Researcher: The target is a glutathione transferase: MLIVHHLQRSQSERIVWLCEELGIPYELRTYQRDAKTLLAPPELQQLHPTQAAPVIQDGTTTLAESGAIVEYILTKYGKGKLTVPPTADNYADYLYFLHFANGYFQPALVGYSTVLRSGISRDDPSARFARRNFEQALRVLDDRLAKHTWLAGEEFTAADVMNVFTLTTARLFFPYRLAGYEGILGYLQRVSQREAYQTAMAKGDPGLIPLIHGDNPRPIRL

The starting design is a 65-residue minibinder: MKKFTKEEREDLMYDYLNETEDEEPDEMYIAFYKVKMGEKLTDFNEEMYKKLEKEFEKYLDKKFS

This is the structural model for those sequences.
Amino acid sequence: MLIVHHLQRSQSERIVWLCEELGIPYELRTYQRDAKTLLAPPELQQLHPTQAAPVIQDGTTTLAESGAIVEYILTKYGKGKLTVPPTADNYADYLYFLHFANGYFQPALVGYSTVLRSGISRDDPSARFARRNFEQALRVLDDRLAKHTWLAGEEFTAADVMNVFTLTTARLFFPYRLAGYEGILGYLQRVSQREAYQTAMAKGDPGLIPLIHGDNPRPIRL
Amino acid sequence: MKKFTKEEREDLMYDYLNETEDEEPDEMYIAFYKVKMGEKLTDFNEEMYKKLEKEFEKYLDKKFS
């Protein structure tokens, strides 16, 4: 039995959503953030040396890292669903966007948000670099989604499962606007209509209204 | 002068921050966010919040003229 350890309002929503899209059986264990610190509880932290979500357990295997977990589940349980075969014309695009989320997009967002919070001048070279990198990540996604239904092309894949968190729920902690990114905004509307997405968000994050619109979230307690 | 409650002004500031075409909307939003969350402001955050207040008054004048 696959056990998914999900921290509310975190990137582990990727794993809940993947399981729902694949239609595979899993046990969901949900953890709430501390109301004051926003940190994961000790019960989740002790599951892996990184002390972070997501974590899965599958028999004797304990695995962390959302990208690794996604590839593990796709390979072991996915039966070819949500992947692109090496012989397909869009295989390289699929690989690129599958790894884009953790490799470029999320680090760029965190870096930019950190610079903004630090209070250094926007004219500082580090601030300019962070802003440029983040805006480039959004432009890559927006240009792609203006031309294609999903990130890998015309079919929904795990590349989409990896990137949506950083466009939505991550904005609760790393706020930014999507105003003007019409390719992304149209994409999030398509994502919001997927039954598996709706089910995953309702199961993992009851009471959270998915942040599928362009506005910054209102600053409220999480 | 239109009278707004503190809460109404903050809601309108949020609207301004999502509508504005100013080149520093992220910097102003982070300052606004920190104030609302009770986080400590840096000197730059305070500068950006003062800018927000100034630009917001212009926005109110334009919106309710």
């Amino acid at each position: 039995m696959l056990i998914v350890h999900h921290l509310q309002r975190s990137q582990s929503e990727r794993i809940v959503w993947l399981c729902e899209e694949l239609g595979i059986p899993y046990e969901l264990r949900t953890y709430q953030r501390d109301a004051k610190t926003l940190l994961a509880p000790p019960e989740l932290q002790q599951l892996h040396p990184t002390q972070a979500a997501p974590v899965i357990q599958d028999g004797t295997t304990t695995l962390a890292e959302s990208g690794a977990i996604v590839e593990y589940i796709l390979t072991k349980y996915g039966k070819g669903k949500l992947t692109v075969p090496p012989t397909a014309d869009n295989y390289a695009d699929y690989l690129y966007f599958l790894h884009f989320a953790n490799g470029y997009f999320q680090p760029a967002l965190v870096g930019y948000s950190t610079v903004l919070r630090s209070g250094i001048s926007r004219d500082d070279p580090s601030a300019r670099f962070a802003r440029r990198n983040f805006e480039q990540a959004l432009r890559v996604l927006d240009d792609r989604l203006a031309k294609h239904t999903w990130l890998a092309g015309e079919e929904f894949t795990a590349a989409d499962v990896m990137n949506v968190f950083t466009l939505t729920t991550a904005r609760l902690f790393f706020p930014y606007r999507l105003a003007g990114y019409e390719g992304i905004l149209g994409y999030l509307q398509r994502v919001s209509q997927r039954e598996a997405y709706q089910t995953a968000m309702a199961k993992g994050d009851p009471g959270l209204i998915p942040l599928i619109h362009g506005d910054n979230p209102r600053p409220i307690r999480l | 002068m239109k009278k707004f409650t503190k809460e109404e002004r903050e809601d309108l500031m949020y609207d301004y921050l999502n509508e504005t075409e100013d080149e520093e909307p992220d910097e102003m939003y982070i300052a606004f966010y920190k104030v609302k969350m009770g986080e400590k402001l840096t000197d730059f955050n305070e500068e950006m919040y003062k800018k927000l207040e100034k630009e917001f008054e212009k926005y109110l004048d334009k919106k309710f003229s």

How does it sit?

Modeller: Every structure and outcome here is a computational prediction, with no binding measurements behind it. Residues numbered above 100 are the target's; the rest are the binder's. Helix 1 meets R177 and the loop around N216, with D11 and D15 forming salt bridges to R218. Helix 2 lies across L116, R117, P175 and P219. E23, in the connecting loop, pairs with R122, and F44 on helix 3 rests against G119. Each design builds on the best so far, the template.

Researcher: What about D to E at position 11 with E to W at position 23?

Modeller: Predicted binding is essentially unchanged. E11 keeps the R218 salt bridge, while W23 trades a salt bridge and backbone hydrogen bond to R122 for packing against it. Neither is kept.

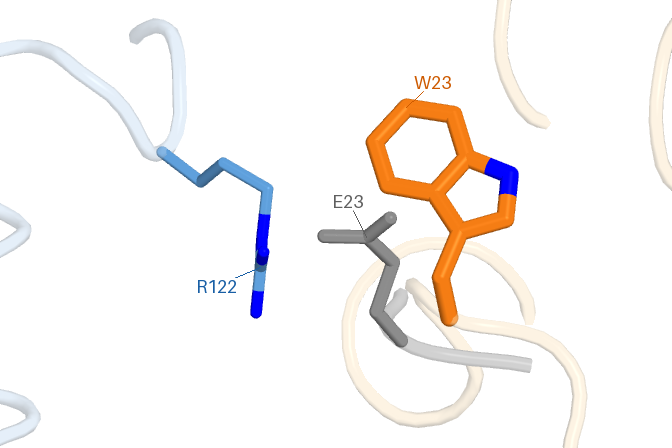
E to W at position 23 beside R122, with the old side chain gray, the new one orange and the target blue. Here and below, any dashes link polar atoms that lie close in one sampled model; the text goes by what most predictions agree on, which may be fewer bonds.

Researcher: E to D at position 24 with Y to N at position 29?

Modeller: It is about level by the score, so the template stays. N29 hydrogen-bonds to N216 but loses tyrosine's packing and its bond to the P217 backbone. D24 gains a salt bridge to R122 as E27 loses one, perhaps an even exchange.

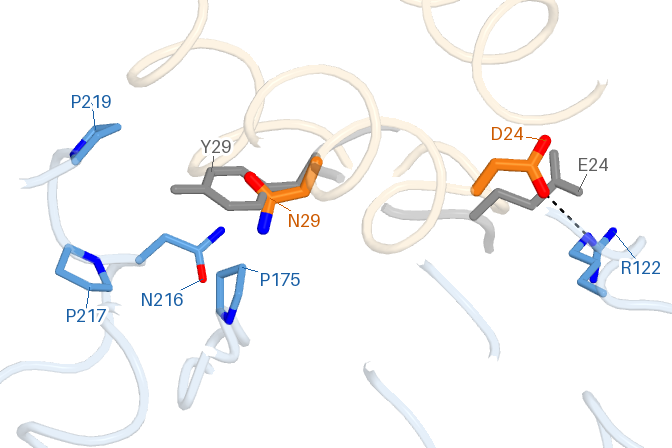
Y to N at position 29 and E to D at position 24, with target R122, P175, N216 and P217.

Researcher: D to L at position 26 with F to T at position 32?

Modeller: This is predicted to weaken binding. D26 hydrogen-bonds to Y112, which leucine's side chain cannot do, and F32 lies against P219. The new design cannot be placed reliably, so the cause is uncertain.

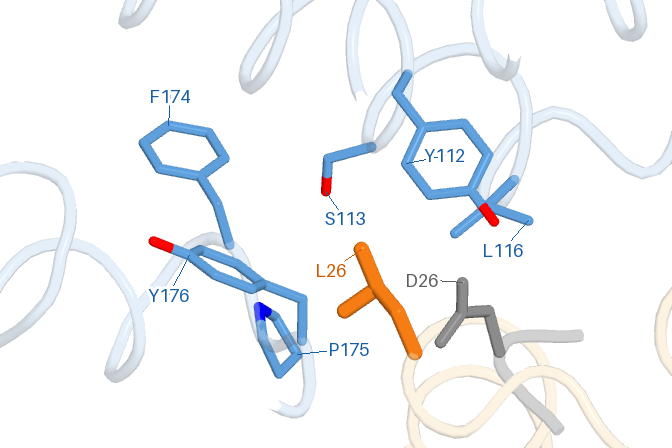
D to L at position 26, overlaid on the template's pose, near target Y112, L116 and P175.

Researcher: T to I at position 20 with K to R at position 36?

Modeller: Expected affinity hardly moves, and neither is adopted. Backbone hydrogen bonds from positions 17, 18 and 20 to R177 disappear, apparently at little cost. R36 still touches P219 but sits near the similarly charged R221.

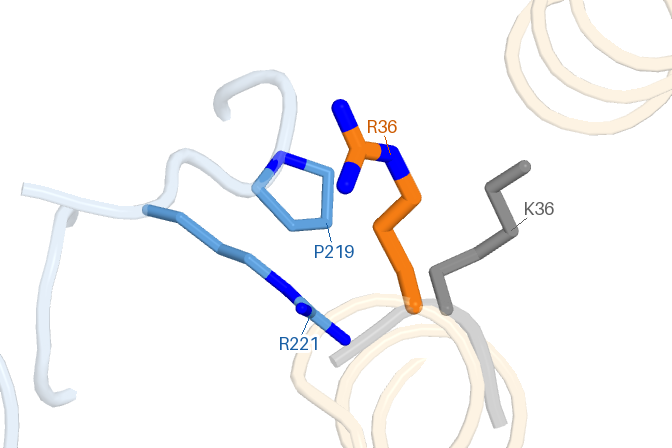
K to R at position 36, with target P219 and R221.

Researcher: T to S at position 20 with N to Q at position 45?

Modeller: The pair is expected to enhance affinity and enters the template. Where N45 only grazes the target, the longer Q45 hydrogen-bonds to the L116 and R117 backbones and packs against G119. S20 loses the R177 backbone bond, though neither substitution's effect is isolated.

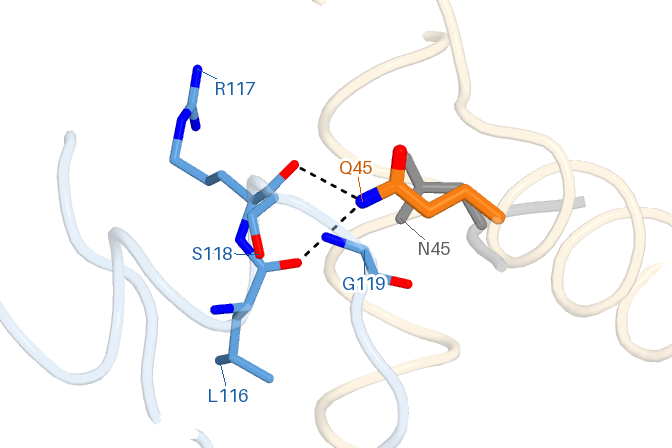
N to Q at position 45, with target L116 through G119.

Researcher: F to Y at position 44, alone?

Modeller: It is predicted to strengthen binding and carries forward. The ring's contact extends from G119 to I120 and S121, and Y44 hydrogen-bonds to the R122 backbone. The added hydroxyl probably anchors the ring along this loop.

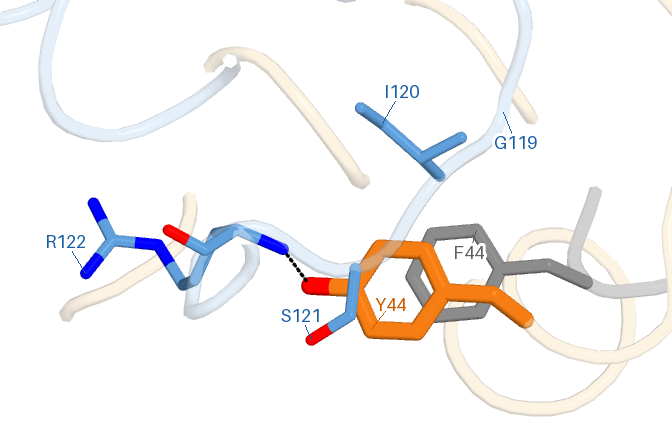
F to Y at position 44, with target G119 through R122.

Researcher: I to T at position 30 with F to N at position 32?

Modeller: The design is comparable by the score, leaving the template in place. T30 still lies against L116 and R117, while N32 lets go of P219, suggesting that the ring at position 32 is dispensable.

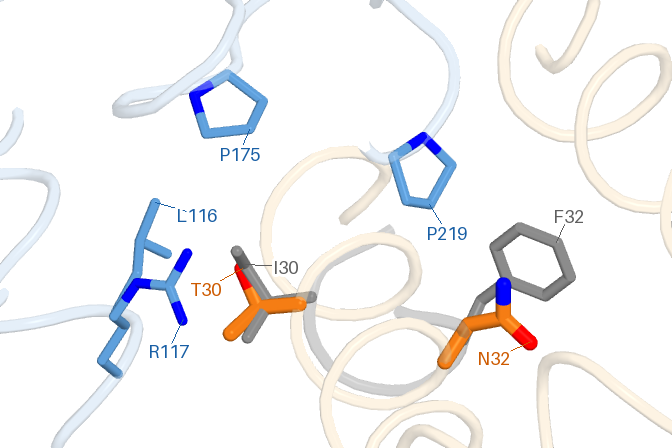
I to T at position 30 and F to N at position 32, with target L116, R117 and P219.

Researcher: L to M at position 17, E to N at position 27, Y to R at position 29 and Q to R at position 45?

Modeller: Together they are expected to reduce affinity sharply, and no dependable pose emerges. They replace an acid paired with R122, a ring against P175 and a glutamine bonded to target backbone. Adding positive charge near so many target arginines plausibly causes repulsion.

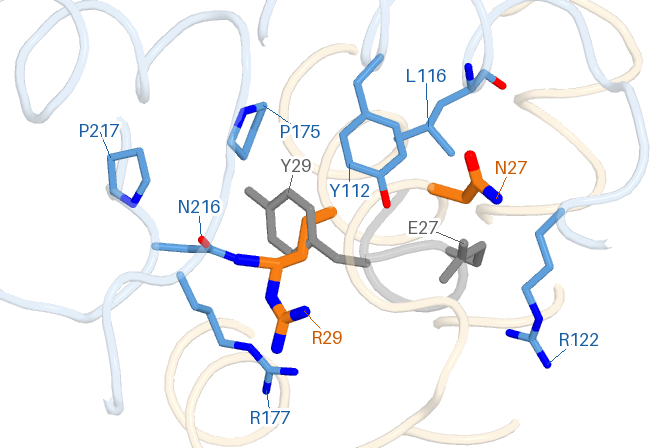
Y to R at position 29 and E to N at position 27, with target L116, R122, P175 and R177.

Researcher: Y to F at position 14 with Y to E at position 29?

Modeller: That design is inferior by the score. Removing both hydroxyls removes hydrogen bonds to the N216 and P217 backbones. F14 still packs along that loop, and E29 pairs with R177 and bonds to N216, but these apparently do not compensate.

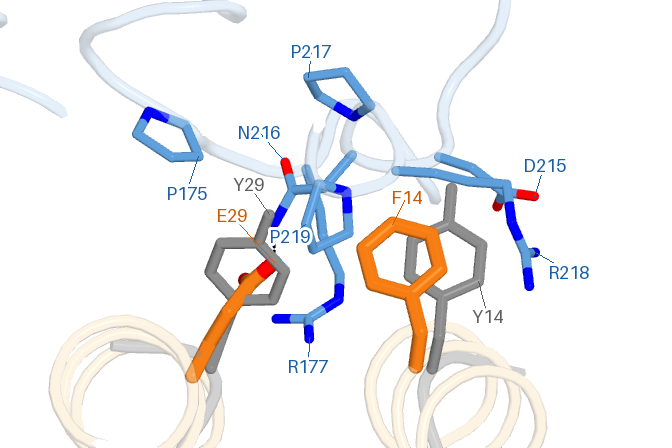
Y to F at position 14 and Y to E at position 29, with target R177, N216 and P217.

Researcher: E to A at position 27 with Y to F at position 33?

Modeller: These are predicted to weaken binding. Alanine loses the R122 salt bridge and scarcely reaches L116, while F33 stays against P219. Y14 also loses its bond to N216, so several losses may contribute.

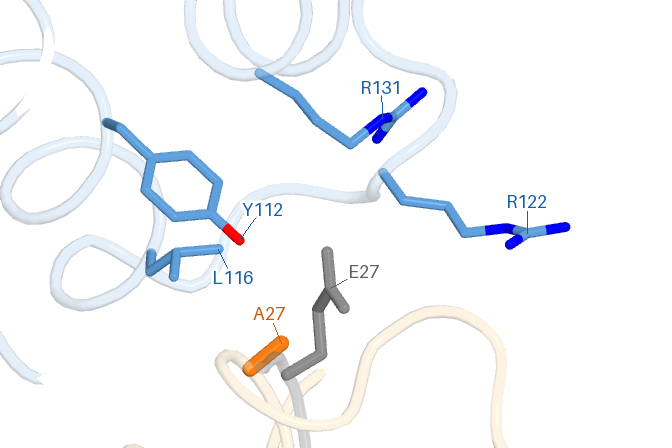
E to A at position 27, with target L116, R122 and R131.

Researcher: P to E at position 25, I to M at position 30, K to V at position 36 and E to M at position 39?

Modeller: This design is superior by the score and becomes the template. E25 adds a salt bridge to R177 and a hydrogen bond to N216. V36 packs against R221 as well as P219, removing a positive charge there. M30 keeps isoleucine's partners, and M39 has no consistent contact. Better charge matching may explain the combined gain.

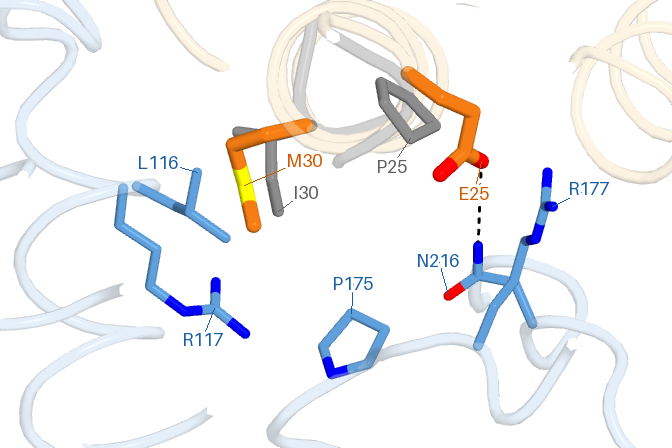
I to M at position 30 and P to E at position 25, with target L116, R117, R177 and N216.

Researcher: E to Y at position 24 with M to L at position 37?

Modeller: They are expected to enhance affinity, and both are kept. Y24 lies against R122, as glutamate does. L37 retains I220, exchanges L222 for P219 and adds a backbone hydrogen bond to R221. Branched leucine may fit this loop better, but either substitution could be responsible.

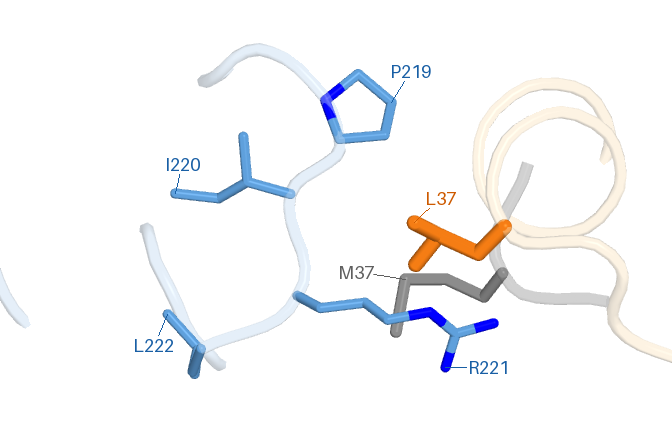
M to L at position 37, with target P219 through L222.

Researcher: Y to Q at position 24?

Modeller: Predicted binding holds steady, and Y24 stays. Glutamine also rests on R122, so an aromatic ring seems unnecessary here.

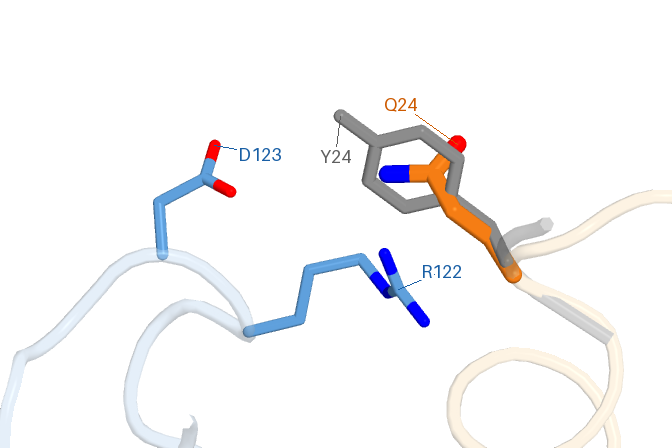
Y to Q at position 24, with target R122 and D123.

Researcher: Y to M at position 29 with L to F at position 37?

Modeller: The result is inferior by the score. M29 keeps N216 but loses P175 and the P217 hydrogen bond. F37 keeps P219 but loses I220 and the R221 bond, perhaps because its rigid ring fits poorly.

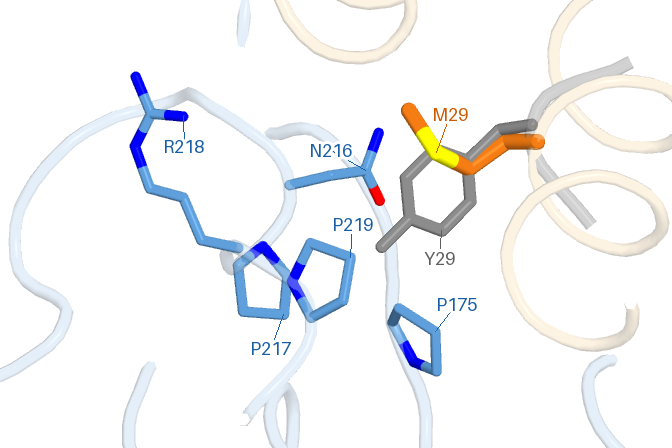
Y to M at position 29, with target P175, N216 and P217.

Researcher: N to D at position 18, E to K at position 25, D to E at position 26 and Y to E at position 44?

Modeller: These are predicted to weaken binding greatly. D18 loses asparagine's hydrogen bonds and faces acidic D215, while K25 faces basic R177. E26 leaves Y112, L116 and R131 to pair with R177, and E44 merely brushes G119. Repulsion and lost packing probably both contribute.

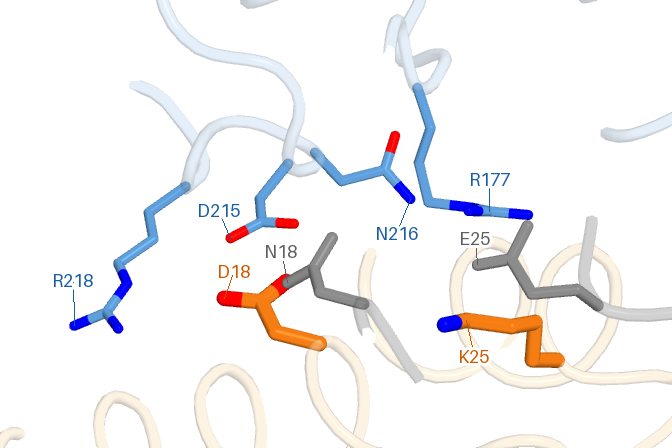
N to D at position 18 and E to K at position 25, with target R177 and D215.

Researcher: Which design is best overall?

Modeller: The one carrying S20, Y24, E25, M30, V36, L37, M39, Y44 and Q45: MKKFTKEEREDLMYDYLNESEDEYEDEMYMAFYKVVLGMKLTDYQEEMYKKLEKEFEKYLDKKFS

It is far superior to the start by the score, with a confidently predicted interface.

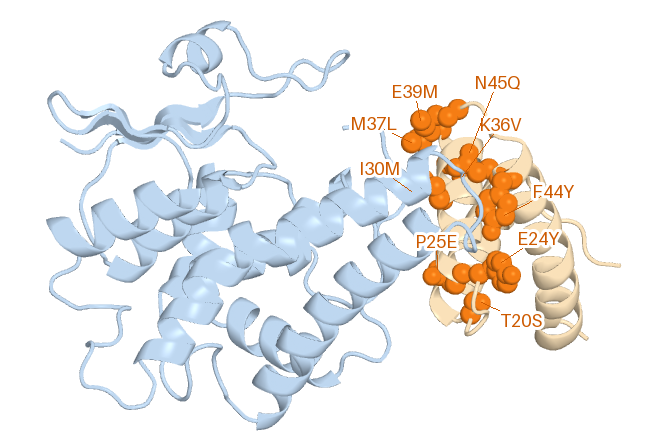
The final complex, with the target pale blue, the binder pale orange and side chains differing from the start as orange spheres.

Researcher: What does this target want from a binder?

Modeller: The predictions favor side chains that both pack and hydrogen-bond to target backbone: most clearly tyrosine at 44, alongside Y14, N18 and Q45. Y29 does likewise, although one design tolerates asparagine there. They favor acids at 25, 26 and 27, near R177, R131 and R122, with aspartate at 26 also reaching Y112, and aliphatic residues at 36 and 37 against P219. Positions 24, 30 and 32 appear more permissive. Judging from combined substitutions, they disfavor positive charge at 25, 29 or 45, acids at 18 or 44, phenylalanine at 37, and losing the hydrogen bond from Y14 to N216.